Scientist: What is the target, and where does the binder sit?

Colleague: It is a nucleotidyl transferase of the AbiEii/AbiGii toxin family from Holophagaceae, possibly a single domain. The site is a largely nonpolar helical surface bordered by loops. The structures are modeled, so every effect on binding is a prediction rather than a measurement.

Scientist: The target sequence is: MLDARLVAHLSDRKASFCLIGGLGLAAWGVARYTADADLLTLDARVLEPAFWADWDEGLPRITKGDVDDPLGGVVRFPGPPRQDLILGRGAAARIALDTSERSEAFPCPVASPLGLILLKLEASSPQDAADILALLGNAGALGRPSLKDDVAAAVPRLTREAQAFWSKVSSL

The starting minibinder, 83 residues long, is: MSREEKRRAFFEEFYELFEAFQEVIDMGDDEEVEEAFKEFVEALRKLIEDLDEEEREYFERIIEFLEEYVEEYLEERERERRR

The predicted pose of the binder on its target:
């Protein structure tokens, strides 16, 4: 469940962001239940305590990523439901944010199906594999018949691990 | 039912089954996780048993791929707990 106060806080400070994760999937017809919200940004100010100085519930939990971590950091708002604001890194995050789309279901942009797939390729869990296959299987209903080709074109910009994962998933 | 509708229906059931399985992964001991994994795979195969040969072959490849990935995930989880 997405907190309108968090959306407003980010918007007021001109931090670009989009909805990802299970709620992002729901926007594209891949319905699996989740109460938690995951947001993606590339605005590093979110990792600074000062960015949250006037947040009503006190400082959220900020975890900064090391230089080698796949994420720049996570800002966690305890629940229920939990909300995570993720500082992304690399091409998958850039594409997901740049191609985000307005949604009638949510008060913020949602990562495109392309962006969601690229993020999940980098994450590589069994659930991510299912999510990728579900989004690809829904591409026709979404009016996105080129989705698989678009993913294939973007994959060379991802990590070697994501490329290997795509090789397995795309052969199915 | 169209190919796309069959695929969407399969993944809707997959998510429900996987969520139940994930709860056992999170809270169960090794024996409970092993049994839940067998039940999970069996339930997935049951979803496709009545499909025609072409669709059944498609989903069987997906199930085998997902089964392999879950096995690797469980093995990595085991190694991390021992550390």
């Amino acid at each position: 469940m997405l907190d309108a106060r968090l959306v407003a806080h980010l918007s007021d400070r001109k931090a670009s962001f989009c909805l990802i994760g299970g709620l992002g999937l729901a926007a594209w017809g891949v319905a699996r239940y989740t109460a938690d919200a995951d947001l993606l940004t590339l605005d590093a100010r979110v990792l600074e305590p000062a960015f949250w100085a006037d947040w009503d519930e006190g400082l959220p939990r900020i975890t900064k990523g090391d230089v080698d971590d796949p994420l720049g950091g996570v800002v966690r708002f305890p629940g229920p439901p939990r909300q995570d604001l993720i500082l992304g890194r690399g091409a998958a995050a850039r594409i997901a944010l740049d191609t985000s789309e307005r949604s009638e279901a949510f008060p913020c942009p949602v990562a495109s199906p392309l962006g969601l797939i690229l993020l999940k390729l980098e994450a590589s869990s069994p659930q991510d594999a299912a999510d990728i296959l579900a989004l690809l299987g829904n591409a026709g209903a979404l009016g996105r018949p080129s989705l698989k080709d678009d993913v294939a074109a973007a994959v060379p910009r991802l990590t070697r691990e994501a490329q290997a994962f795509w090789s397995k998933v795309s052969s199915l | 039912m169209s190919r796309e509708e069959k695929r969407r229906a399969f993944f809707e059931e997959f998510y429900e089954l996987f969520e139940a399985f994930q709860e056992v992964i999170d809270m169960g001991d090794d024996e409970e996780v092993e049994e839940a994994f067998k039940e999970f795979v069996e339930a997935l195969r049951k979803l496709i048993e009545d499909l025609d040969e072409e669709e059944r072959e498609y989903f069987e490849r997906i199930i085998e791929f997902l089964e392999e990935y879950v096995e690797e995930y469980l093995e990595e989880r085991e190694r991390e707990r021992r550390r």

Which parts meet?

Colleague: The binder's first helix presents F11, F14, Y15 and F18, mainly to the target stretch from P126 to A134. Its third helix places F65 against target F165 and its neighbors, with binder Y69, V70 and Y73 near target S124 and P126.

Scientist: Does a variant with F18->H, F65->Y and Y73->I gain or lose affinity?

Colleague: It loses a great deal of predicted affinity, so the start remains the current lead. Binder F18 and Y73 originally rest on target P126, and F65 on a mostly nonpolar patch. Added polarity may suit these surfaces poorly, but the variant has no reliable placement to inspect.

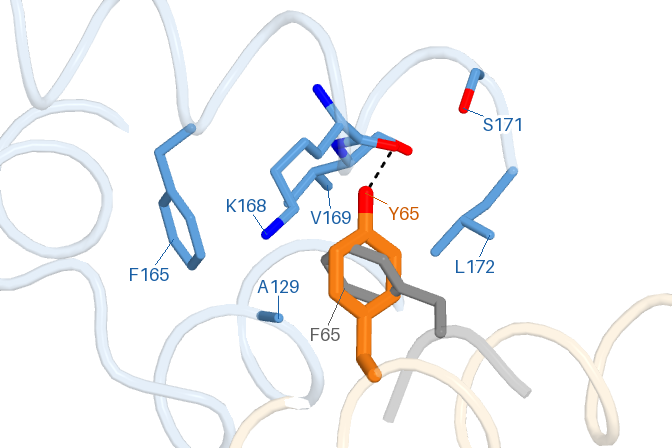
F65->Y near target F165, V169 and L172, with the old side chain gray, the new one orange and target residues blue. In every panel, a dashed line is a polar contact in that particular model; the text counts only contacts that most of the models share.

Scientist: Does F14->K improve binding?

Colleague: No, predicted binding declines, and F14 stays. Its ring lies against target A130, while the lysine variant has no dependable pose. A charge is probably unwelcome beside that small nonpolar side chain.

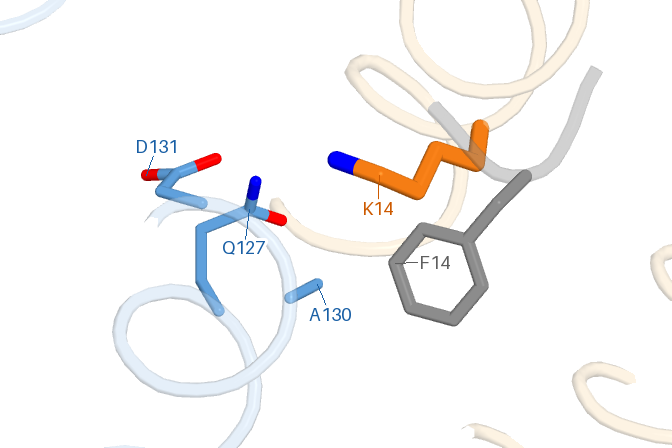
F14->K near target Q127, A130 and D131.

Scientist: Do Y15->Q, L66->Y and Y69->Q push affinity up or down?

Colleague: Far down in the prediction, so none is kept. Binder Y15 normally touches target V30, R32 and A130 and hydrogen-bonds to D131. Removing two contacting rings while enlarging the marginal binder L66 could spoil the fit, but the new arrangement is uncertain.

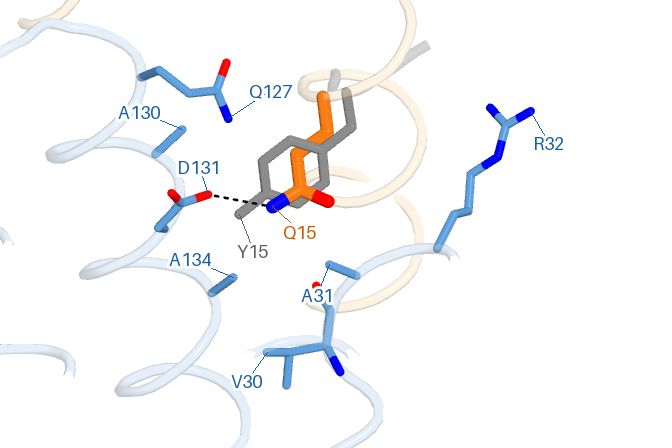
Y15->Q near target V30, R32 and D131.

Scientist: Suppose the current lead acquires F11->W, E19->Q and Y69->K. Which way does binding move?

Colleague: Sharply upward, the models suggest, and this becomes the current lead. Binder W11 covers the same target A130, L133 and A134 with a larger ring. Binder position 69 keeps target F165 and trades S124 for P126, while binder L66 gains target A129. Position 19 makes no lasting contact either way. Better nonpolar coverage is plausible, though no single substitution can take the credit.

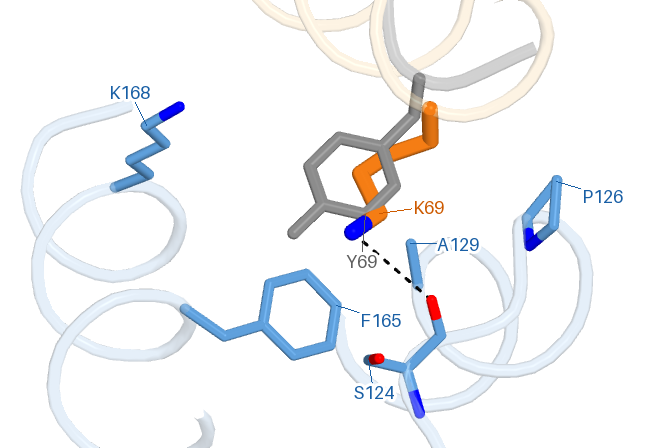
Y69->K near target S124, P126 and F165.

Scientist: With K69->V, is the binder stronger or weaker?

Colleague: Stronger, as modeled, and valine carries forward. It retains target P126 and F165 and adds A129, which binder L66 gives up. A compact, uncharged side chain probably suits this nonpolar spot better than lysine.

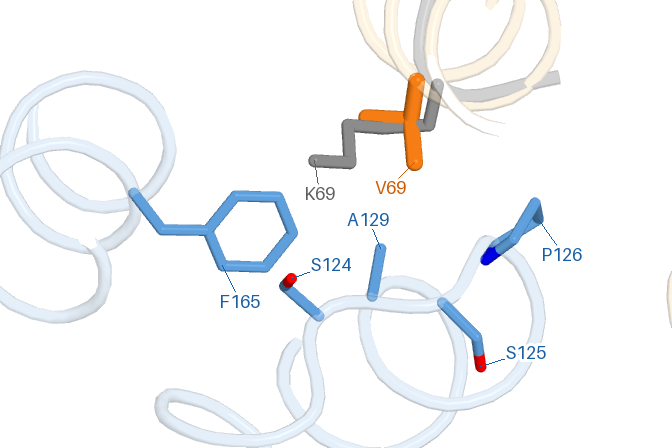
K69->V near target P126, A129 and F165.

Scientist: Do Q19->V, E68->W and E72->Q bring a gain or a loss?

Colleague: A large predicted loss, so the current lead stands. Binder E68 only grazes target K168, whereas W68 lies against both K168 and F165. Binder V19 loses a faint contact with target Y33, and position 72 stays unengaged. The added packing doesn't explain the result, though removing two negative charges near a target lysine might contribute.

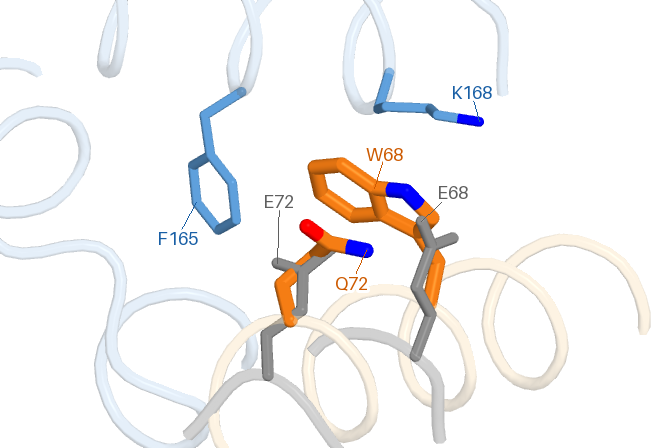
E68->W and E72->Q near target F165 and K168.

Scientist: Is binding improved by F18->R, Q19->P and E72->D?

Colleague: No, it is expected to fall steeply, and all are dropped. The variant cannot be placed with confidence. Arginine puts a charge where binder F18 meets target P126, and proline may disrupt the first helix because it cannot donate a backbone hydrogen bond.

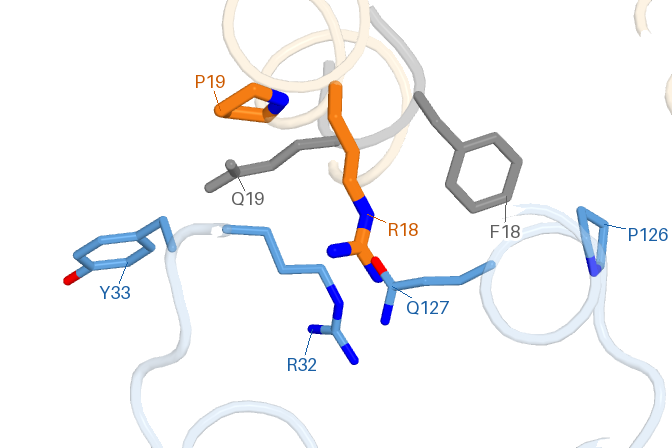
F18->R and Q19->P, laid onto the earlier design's pose, near target R32, Y33, P126 and Q127.

Scientist: Do W11->Y, Y15->M and F65->L send affinity up or down?

Colleague: Well down, by the prediction, so nothing changes in the current lead. Binder Y11 exchanges target A130 for G137. Methionine lacks the tyrosine hydroxyl, and the hydrogen bonding to target D131 disappears. Binder L65 no longer reaches target A129 or F165. Either the polar loss or the reduced aromatic coverage could matter.

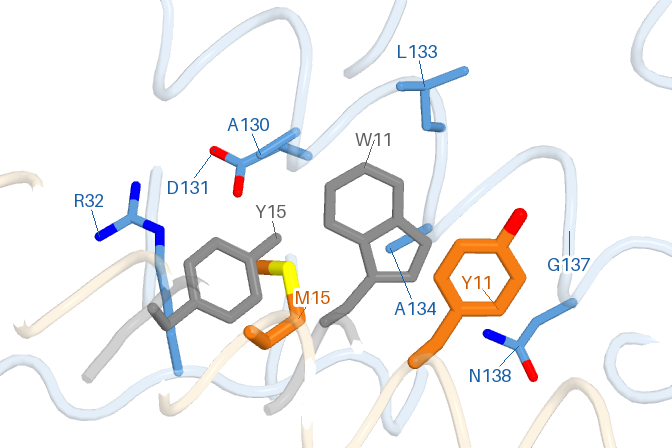
Y15->M and W11->Y near target R32, D131, L133 and A134.

Scientist: If the current lead takes E4->M, R8->Q and F18->H, where does binding go?

Colleague: Far downward in the models, and the set is discarded. Binder M4 gains target A141, but Q8 loses the arginine's hydrogen bond to target N138. Binder H18 still meets target P126, although its more polar ring may be a poorer partner.

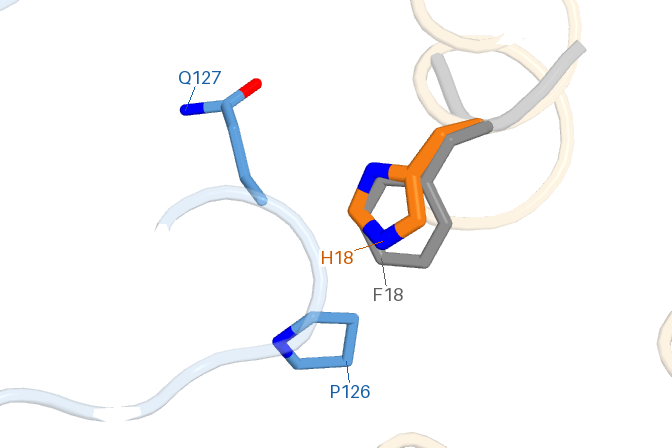
F18->H near target P126 and Q127.

Scientist: Would E4->S, F18->M and F65->L make a stronger or weaker binder?

Colleague: A much weaker one is predicted, so the current lead holds. Binder S4 has no stable contact, M18 merely brushes target P126 and Q127, and L65 keeps only target V169 and L172. Binder L66 picks up target A129, A130 and L133, but that apparently cannot make up for the missing rings.

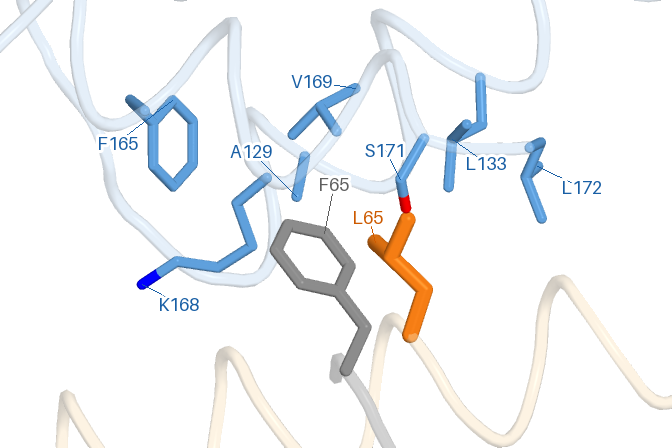
F65->L near target F165, V169 and L172.

Scientist: Is affinity gained or lost with I25->L, M27->Q and E34->R?

Colleague: Gained, according to the prediction, and all three join the current lead. Binder L25 reaches target P126, which isoleucine does not steadily touch, while binder positions 27 and 34 remain off the interface. Elsewhere, binder R8 hydrogen-bonds to the backbone of target G29, and binder Y15 adds target A31 and A134, although binder W11 and F14 lose target A130. Leucine's different branching may help, but this round doesn't isolate it.

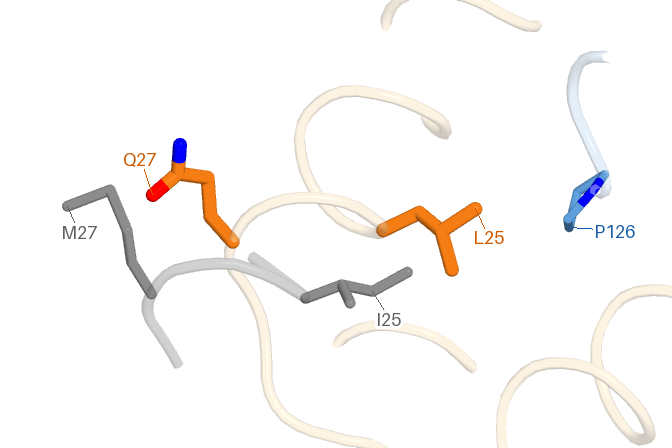
I25->L and M27->Q, shown with target P126.

Scientist: Does Y15->S improve on the current lead?

Colleague: No, computed binding is on a par, and Y15 stays. Serine gives up the ring's packing and the hydrogen bond to target D131, but bonds to the backbone of target V30. Binder F14 also regains target A130, and binder E16 meets target R32. These contacts may compensate, so tyrosine appears replaceable here.

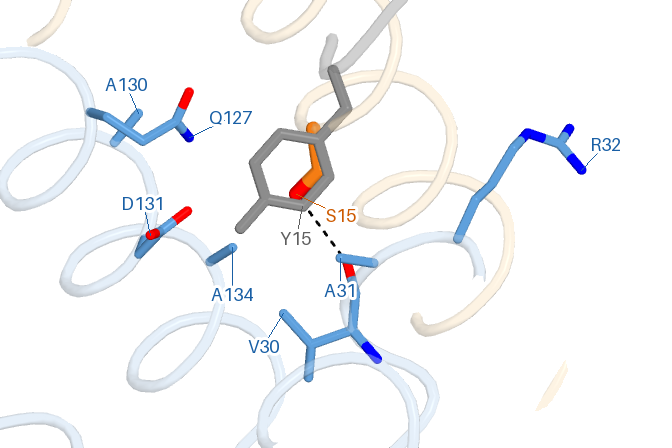
Y15->S near target V30, R32 and D131.

Scientist: Do R7->V, Q19->D and Q22->N move affinity up or down?

Colleague: Neither, it seems from the models, so they aren't adopted. Binder position 7 shifts from target G137 to N138, and binder N22 gains a hydrogen bond to target Q127. However, binder D19 loses target Y33, and binder Y15 loses target R32. The gains and losses may cancel.

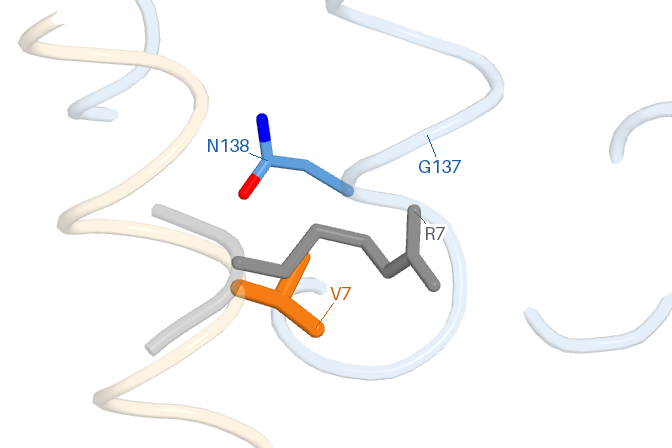
R7->V near target G137 and N138.

Scientist: Imagine R7->E, R8->Q and F18->P together. Which direction does binding take?

Colleague: Steeply downward, as predicted, leaving the current lead in place. The original residues touch target G137, G29 and the patch around P126, respectively. No trustworthy pose emerges for the variant. Proline removes a contacting ring and could distort the helix, though losing the arginines may also count.

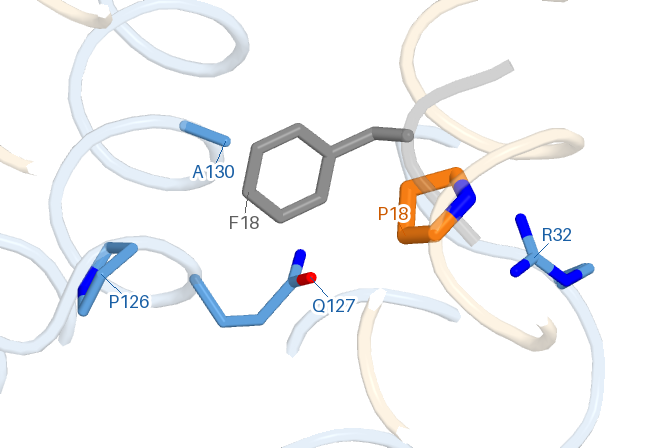
F18->P near target P126, Q127 and A130.

Scientist: Is the binder stronger or weaker with R7->V, E16->I and E49->K?

Colleague: Stronger in the prediction, making this the current lead. Binder V7 again trades target G137 for N138, while binder positions 16 and 49 have no persistent contact before or after. The contacts don't clearly explain the gain. The same valine appears in a level round, so its companion substitutions probably matter.

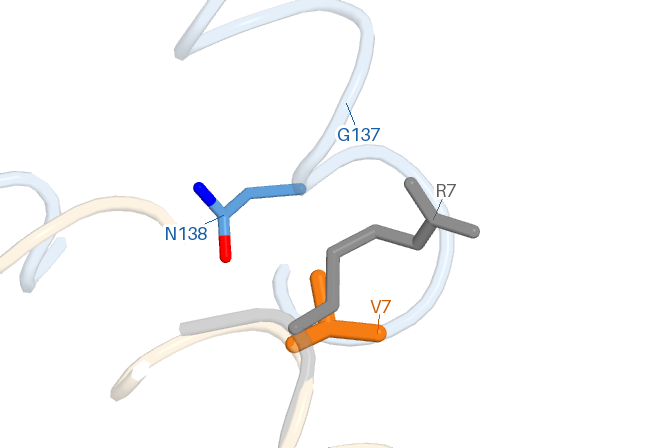
R7->V beside target G137 and N138.

Scientist: Do E4->T, Q19->M and V69->Y gain or lose affinity?

Colleague: They lose heavily in computed affinity and are not kept. Binder Y69 retains valine's partners and adds a hydrogen bond to the backbone of target S124. Yet binder T4 and M19 now only skim target A141 and Y33, and binder V7, W11 and F18 lose target N138, G137 and A130, respectively. The bulkier ring may shift the first helix's seating, though the other substitutions could too.

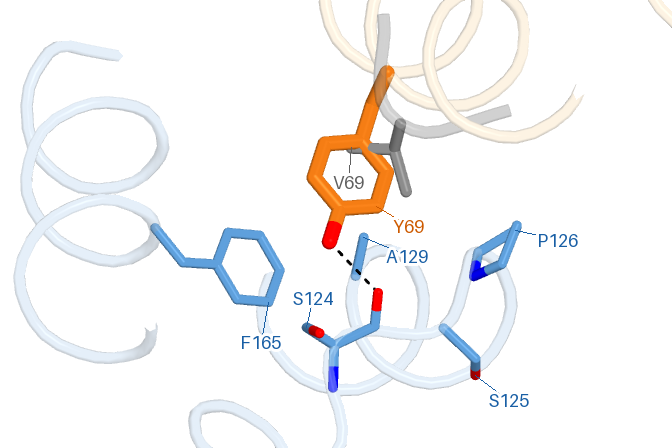
V69->Y near target S124, P126, A129 and F165.

Scientist: Which design is best overall?

Colleague: The one carrying R7->V, F11->W, E16->I, E19->Q, I25->L, M27->Q, E34->R, E49->K and Y69->V. It is predicted to bind far better than the start, with a confidently modeled interface.

Its sequence is: MSREEKVRAFWEEFYILFQAFQEVLDQGDDEEVREAFKEFVEALRKLIKDLDEEEREYFERIIEFLEEVVEEYLEERERERRR

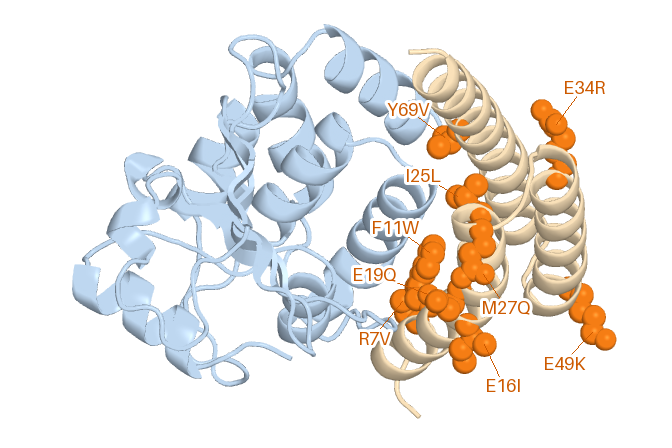
The whole final complex, with the target pale blue, the binder pale orange and side chains that differ from the start as orange spheres.

Scientist: What does this target want from a binder?

Colleague: The predictions favor nonpolar coverage from two helices. On the first, binder W11 covers target L133, A134 and G137, while binder F18 and L25 meet target P126. On the third, binder F65 spans the patch around target F165, and binder V69, V70 and Y73 gather around target P126. Large aromatics seem preferred at binder positions 11, 18 and 65, though that evidence comes from combined substitutions. Single substitutions favor valine over lysine at 69 and phenylalanine over lysine at 14.

Polar contacts line the edges: binder R8 bonds to the backbone of target G29, binder Y15 bonds to target D131, and binder E72 forms a salt bridge with target K168. Binder position 15 also accepts serine. The predictions favor avoiding prolines in the first helix, charges at 14 or 18, and leucine at 65. They also caution against judging a substitution by one new contact, since a design can gain a hydrogen bond and still fare much worse overall.